# Fitting a minibinder to a Chloroflexota acyltransferase

The site on this phospholipid/glycerol acyltransferase domain-containing protein from Chloroflexota mixes hydrophobic patches with arginines, lysines and exposed backbone. A binder must cover the oily surfaces without leaving the polar groups between them stripped of water and unpartnered.

Target sequence: MIRWYYFIARFAIILFFKVFTRWKVVGLNNVPSKGELLIVSNHLSNADPPLLSVTLKRDAIFMAKKELFRNPILGYIIYGFGAFPVRRGQLDRQALRHAEKILSGNKILVIFPEASRSKEARLKKAFPGSAMIAVRTNAAIVPVAITGTEKVVGLKWMLRRPGIQVRFGKPFNLPPTSGKKTRDVLDESTTIIMRRIADLLPAEYRGIYSGQEKNDESSN

The starting binder has 67 residues, with two helices between long terminal loops: MPHFFHFPFYDLNNPDSPEAIAENRALAREMLAEFGGDEDDFEWLLRPLREMRQAMAKDPGFYFVPF

Modelled complex:
């Protein structure tokens, strides 16, 4: 039953995006087929986690806020996709240890460094949480750029079939941390992560990272 | 059930609760213990951690939030 439920829910979500959006995926072959993997992405919409989940070919784990589990049907669906409840509004050492445990289990962990959706559909200030996980686990990192999901609002958007895109960048590892202090480690790591995401985004989505040249699609 | 972890839950409507402040300080100390730094690095880290909690608390959506 859980296996069939997962398959049906996944298929329904895929069908939904194919029918009601012009869904494009670029660079999926950049995602390693196995190993510890941290995906870092901009965040525009509540549609981003299910979109990423059905785009990836590996099990992806998301930390979902507790309120999503209040509805037992929705909670069961989210749990089946590998999400688990996380206290909203707080960074927690236990949450970091759980992230490390997930990655040690050869799974994908998805993090949104901005810690919240961007209302302006532009990159905004990132926080050190993703950098803390990345430096402690030494996991490979794949940057992801999502565009268009900010248009998935209300009911009328379905008639317009907005273009949405998920672009996977090349995997990378953070540089060695030896000889560096905490501030430099976290500042440098966060900047690298956010620049890699920004490089995949069109100029209008880059926000506070404006001024970067848009990468050629053929070079990503 | 192995995908469903239990976390201690703190007051989500008050990112400046004593529990949230204590956790931010403990996390900052862990990072300093691992990578080194002085009291200025410790104090520097507390601000972005607090701001991150504020940003997460303000968003009404159901986005997946590790941090």
């Amino acid at each position: 039953m859980i296996r069939w439920y997962y398959f049906i829910a996944r298929f329904a979500i895929i069908l939904f995006f194919k029918v009601f959006t012009r869904w494009k995926v670029v660079g999926l072959n950049n995602v390693p087929s196995k190993g510890e993997l941290l995906i870092v992405s901009n965040h525009l919409s509540n549609a981003d986690p299910p979109l990423l989940s059905v785009t990836l070919k590996r099990d992806a784990i998301f930390m979902a806020k507790k309120e999503l589990f209040r509805n037992p049907i929705l909670g069961y669906i989210i749990y089946g996709f590998g999400a688990f409840p996380v206290r909203r509004g707080q960074l927690d050492r236990q949450a970091l240890r759980h992230a490390e445990k997930i990655l040690s289990g050869n799974k994908i962990l998805v993090i949104f460094p901005e810690a919240s959706r961007s209302k302006e559909a532009r990159l905004k200030k990132a926080f050190p949480g993703s950098a803390m996980i990345a430096v402690r686990t030494n996991a490979a990192i794949v940057p992801v750029a999502i565009t268009g999901t900010e248009k998935v609002v209300g009911l009328k958007w379905m008639l317009r079939r907005p273009g949405i895109q998920v672009r996977f960048g090349k995997p990378f590892n953070l540089p060695p941390t030896s000889g560096k202090k905490t501030r430099d480690v976290l500042d440098e790591s966060t900047t690298i992560i956010m620049r890699r995401i920004a490089d995949l985004l069109p100029a209008e989505y880059r926000g506070i990272y404006s001024g970067q040249e848009k990468n050629d699609e053929s070079s990503n | 059930m192995p995908h469903f972890f239990h976390f201690p839950f703190y007051d989500l409507n008050n990112p400046d609760s004593p529990e949230a402040i204590a956790e931010n300080r403990a996390l900052a100390r862990e990072m300093l213990a691992e990578f080194g730094g002085d009291e200025d690095d410790f104090e520097w880290l507390l601000r972005p951690l607090r701001e991150m909690r504020q940003a997460m608390a303000k968003d009404p959506g159901f986005y997946f939030v590790p941090f």

All structures and effects described here are predictions from a model, and real binding may differ. Each round mutates the best design so far, called the reference, and is compared with it. Mutations always refer to the binder.

## The N-terminal loop and the helices

Round 1 combines F5P and D41S, and the variant is predicted to bind far more weakly. The binder's Phe5 only grazes target Phe84, as its Asp41 does target Lys181 and Arg183, yet the model can no longer place the binder reliably. Proline restricts the backbone and serine removes a charge near basic residues, so either could be responsible.

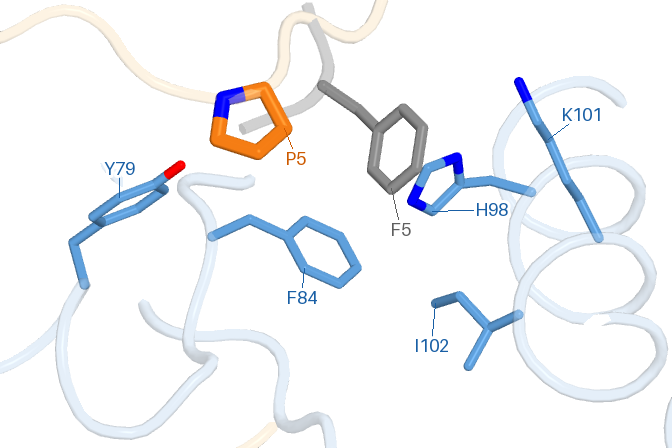
F5P near target Tyr79, Phe84 and His98, with the old side chain gray, the new one orange and target residues blue. Here and below, any dashes link polar atoms that lie close in one sampled model; the text follows the consensus of the predictions, so the two can differ.

Round 2, F7W with F35L, also gives much weaker predicted binding. In the reference, binder Phe7 lies against target Phe84, Pro85 and Val86, while binder Phe35 covers target Val135, Thr177, Thr182 and Val185. The variant has no dependable placement. Tryptophan may crowd one patch, or leucine may underfill the other.

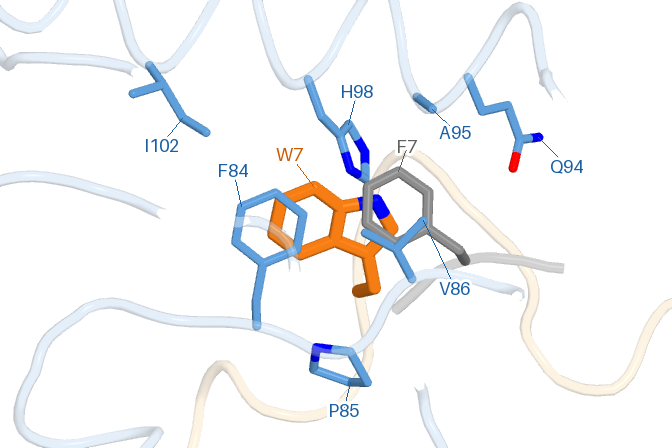
F7W beside target Phe84, Pro85 and Val86.

## The terminal loops

Round 3 introduces F64S, which is predicted to bind more tightly and becomes the reference. The old ring sat among target Pro49, Phe62, Met63, Ala64 and Phe112. Serine instead touches target Ser116 and hydrogen-bonds to the backbone of Ala115. Meanwhile, the binder's Tyr63 reaches target Ala64 and its Val65 reaches target Met63. The small polar residue may let the loop settle so that its neighbours take over the hydrophobic surface.

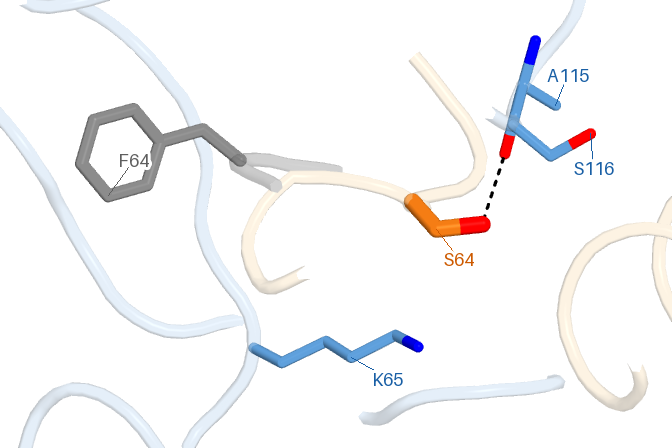
F64S with target Lys65, Ala115 and Ser116.

With P8V in round 4, predicted binding is essentially unchanged, and the reference stays. Proline barely reached target Arg87, whereas valine makes backbone hydrogen bonds to target Phe62 and Ala64 and contacts Met63 and His98. Replacing proline frees a backbone NH for such pairing. However, the binder shifts and loses contacts elsewhere, including that of its Met31 with target Arg136, which may offset the gain.

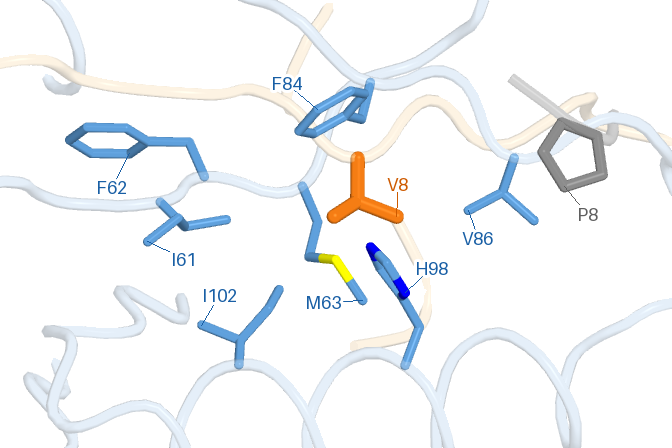
P8V among target Phe62, Met63 and His98.

Round 5 tests Y63N, and the model expects weaker binding. Tyrosine rested against target Asn46, Pro49, Ala64 and Leu68. Asparagine hydrogen-bonds to target Asn46 and Arg117 but leaves the nonpolar residues, and the backbone bonds from binder Asp59 and Phe62 to target Lys65 disappear. The new polar contacts apparently cannot replace the ring, so tyrosine stays.

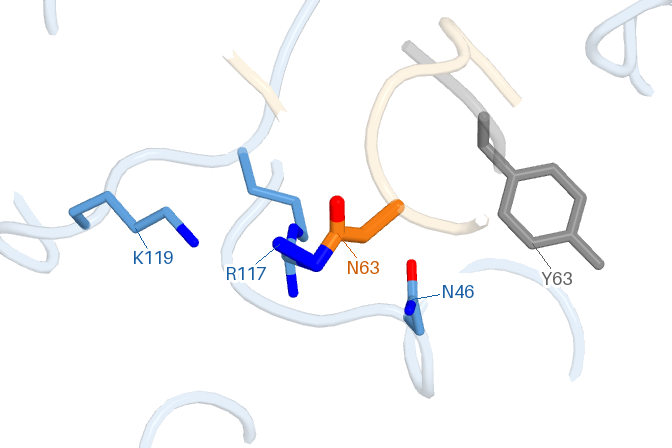
Y63N with target Asn46, Arg117 and Lys119.

## The second helix and the flanking loops

In round 6, F9L and P48E together are predicted to bind more tightly, and both are carried forward. Binder Phe9 lay against target Lys66, which leucine only brushes. In the second helix, glutamate keeps proline's contact with target Pro128 and adds a salt bridge to Lys125. That charge pair, along with removing a proline from a helix, is a plausible explanation, but neither mutation is tested alone.

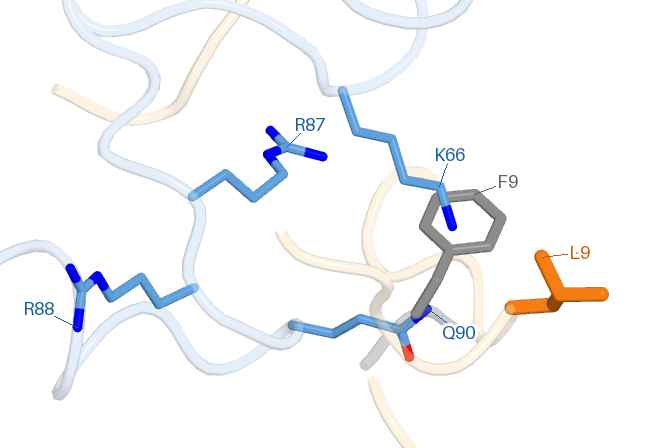
F9L near target Lys66, Arg87 and Gln90.

Round 7 makes L45Q, which is predicted to bind more weakly and is dropped. Leucine sits on a hydrophobic patch formed by target Pro128, Met132 and Leu186. Glutamine leaves it for Thr182, and the salt bridge from binder Glu30 to target Arg136 is lost. A polar amide probably suits this patch poorly.

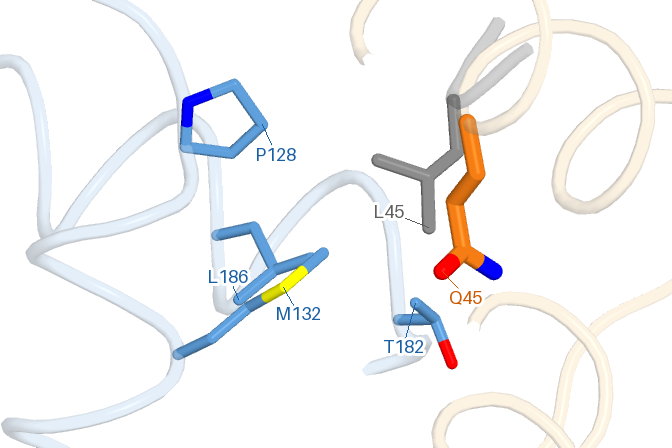
L45Q with target Pro128, Met132, Thr182 and Leu186.

Round 8 pairs F4V with L12I, with no appreciable change in predicted binding, so neither is kept. Binder position 4 has no consistent partner before or after. At position 12, leucine's contacts with target Gln90 and Leu91 give way to one between isoleucine and target Lys65. This stretch of loop seems to tolerate more than one arrangement.

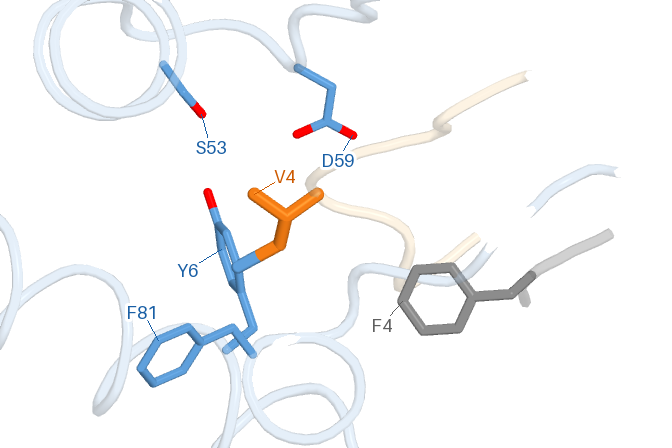
F4V near target Tyr6, Ser53 and Phe81.

Much weaker binding is predicted for L45Y with F67M in round 9. Tyrosine only skims target Thr182 and Leu186, abandoning Pro128 and Met132. Binder Phe67 occupied a pocket lined by target Met63, Asp92, Ala95, Leu96, Gly129 and Ile133, of which methionine retains just Leu96 and Gly129. The binder also shifts. Both replacements appear to fit poorly, though their effects cannot be separated.

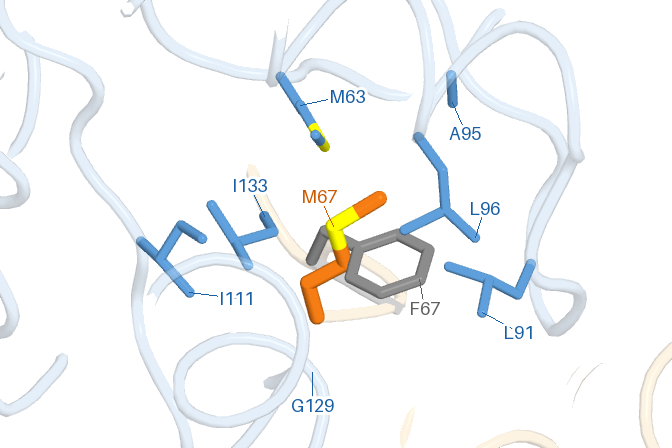
F67M among target Met63, Leu96, Gly129 and Ile133.

Round 10 exchanges aromatics through Y63F and F67Y, and predicted binding holds level, leaving the reference in place. Binder Phe63 keeps target Pro49, Ala64 and Leu68, trading Asn46 for Phe62. Binder Tyr67 keeps the pocket contacts except target Asp92. At both positions, the ring seems to matter more than the presence of a hydroxyl.

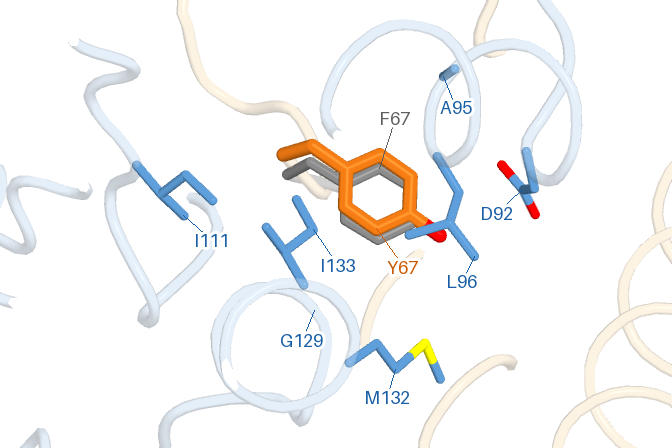
F67Y among target Ala95, Leu96, Gly129 and Ile133.

## The rim of the interface

The L49Y variant of round 11 is predicted to bind more weakly and is set aside. Tyrosine makes fuller contact with target Met132 than leucine did, but binder Glu34 no longer lies against target Arg136, and binder Leu45 loses target Pro128. The larger ring may disturb its neighbours, although the Pro128 contact also vanishes in variants with unchanged predictions.

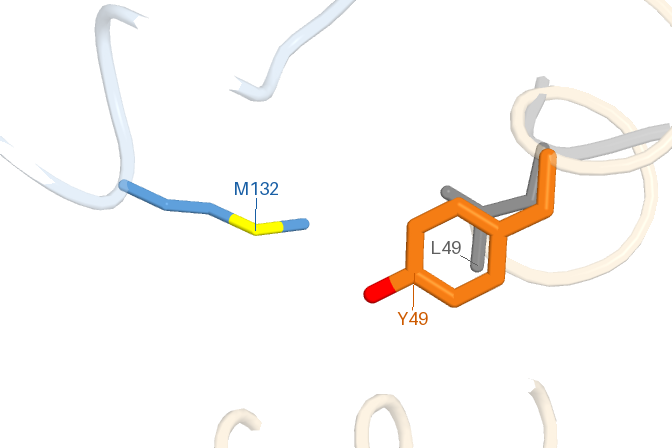
L49Y beside target Met132.

Round 12 brings P2L, which makes no real difference to predicted binding and is not retained. Proline is barely in touch with target Tyr76, and leucine finds no lasting partner. Added hydrophobicity presumably offers little without a surface to cover.

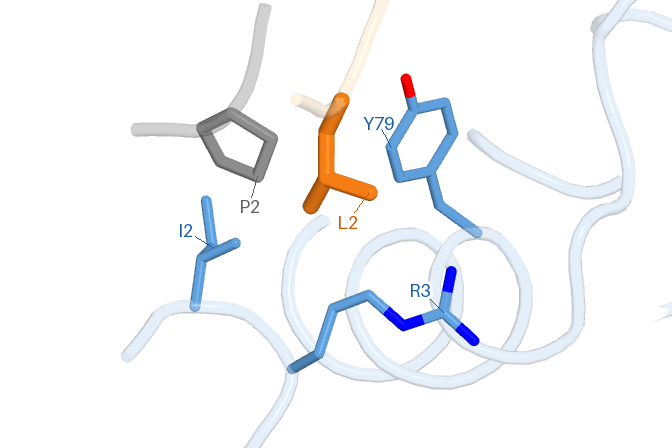
P2L near target Ile2, Arg3 and Tyr79.

In round 13, N13W with M52W weakens predicted binding. Binder position 13 still only grazes target Lys65, and position 52 still rests on target Phe127, so the tryptophans gain no new partners. Elsewhere, binder Phe67 loses target Ala95. The contacts do not clearly explain the decline, and both mutations are discarded.

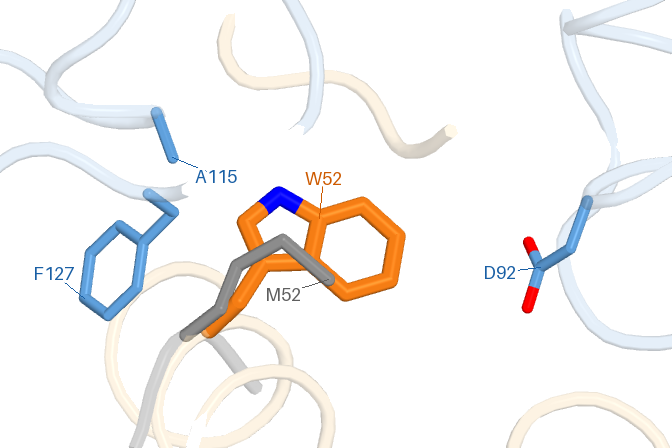
M52W with target Asp92, Ala115 and Phe127.

Round 14 combines P2K and Y10L, and the variant is expected to bind about as well as the reference, which stays. Lysine, like leucine before it, finds no stable contact at position 2. Binder Tyr10 lay against target Gln90, while its replacement only brushes Gly89 and Leu91, suggesting that the ring contributes little.

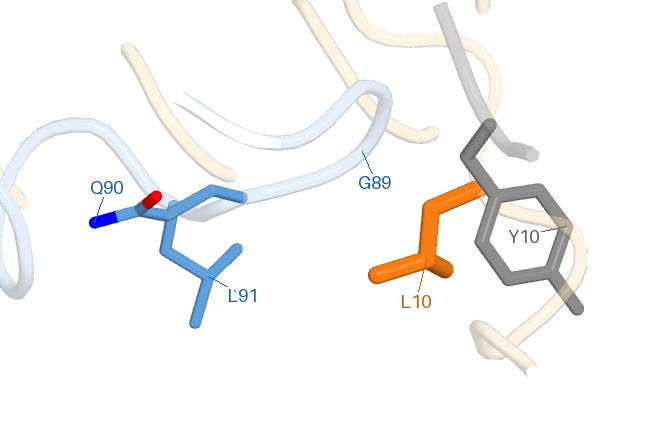
Y10L near target Gly89, Gln90 and Leu91.

## The first helix

Round 15, N13Q with E23R, is predicted to bind far more weakly and is rejected. Position 13 loses only a glancing contact with target Lys65. Binder Glu23, however, touched target Leu91, hydrogen-bonded to the backbone of Asp92 and Arg93, and formed a salt bridge with Arg93. Arginine keeps none of this, and the binder shifts. Reversing the charge beside target Arg93 is the likelier cause, though it is not isolated.

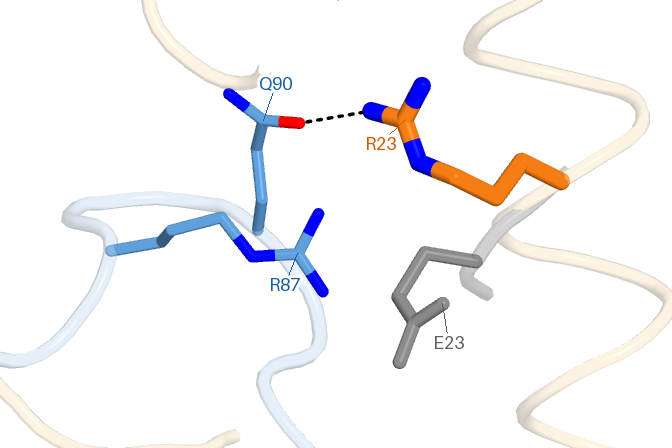
E23R with target Arg87 and Gln90.

In round 16, L27A alone produces a large fall in predicted binding. Leucine spans target Arg93 and Met132, whereas alanine contacts target Leu91 in a shifted complex, and binder Glu23 loses its bond to the backbone of target Asp92. The leucine's bulk probably holds this helix in position, and it is retained.

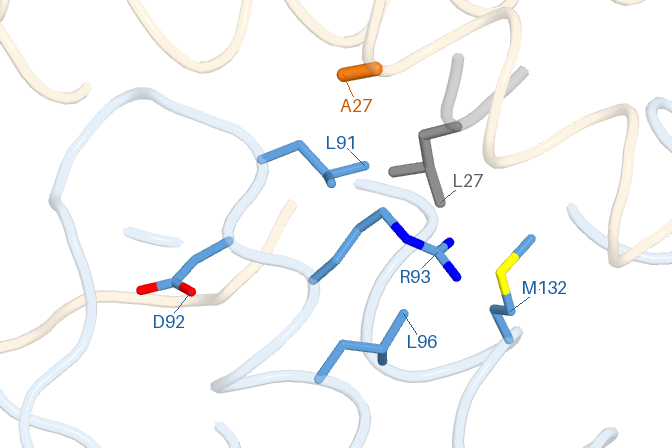
L27A among target Leu91, Arg93 and Met132.

## What this target wants from a binder

The best design is the reference from round 6, carrying F9L, P48E and F64S. It is predicted to bind much more tightly than the starting design, with a confidently modelled interface.

Its sequence is: MPHFFHFPLYDLNNPDSPEAIAENRALAREMLAEFGGDEDDFEWLLRELREMRQAMAKDPGFYSVPF

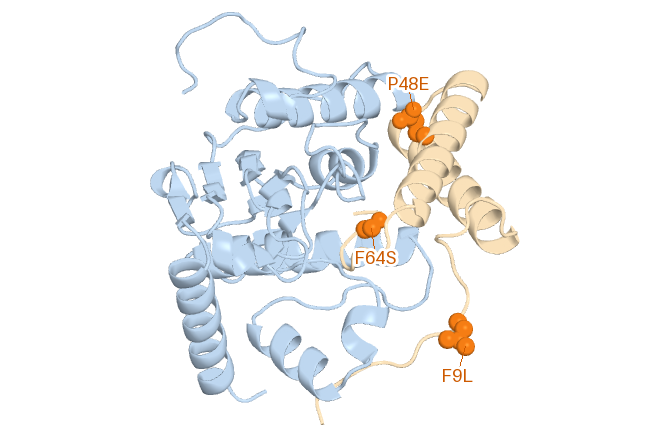
The final complex, with the target pale blue, the binder pale orange and side chains that differ from the start as orange spheres.

The predictions favor leucine at binder positions 27 and 45, on the surface around target Met132. They favor aromatic rings at position 63, against target Pro49 and Leu68, and at 67, in the pocket by target Leu96 and Ile133. Between these rings, position 64 does better with a small polar serine than with phenylalanine. Binder Phe35 and Trp44 cover the surface from target Thr182 to Leu186, though neither is tested alone.

Around these hydrophobic contacts, the modelled interface matches acidic binder residues to basic target residues: Glu23 to Arg93, Glu30 to Arg97 and Arg136, Glu34 to Arg136, Glu48 and Glu51 to Lys125, and Asp59 to Arg117. Binder positions 2, 4, 8, 10 and 12 tolerate the substitutions tried.

The predictions argue against shrinking Leu27, putting polar amides at 45 or 63, or enlarging Leu49 to tyrosine. Paired mutations also caution against a positive charge at 23, tryptophan at 7, 13 or 52, and changes at 5, 35 or 41. Here, a new contact is favored only if the surrounding interface remains well fitted.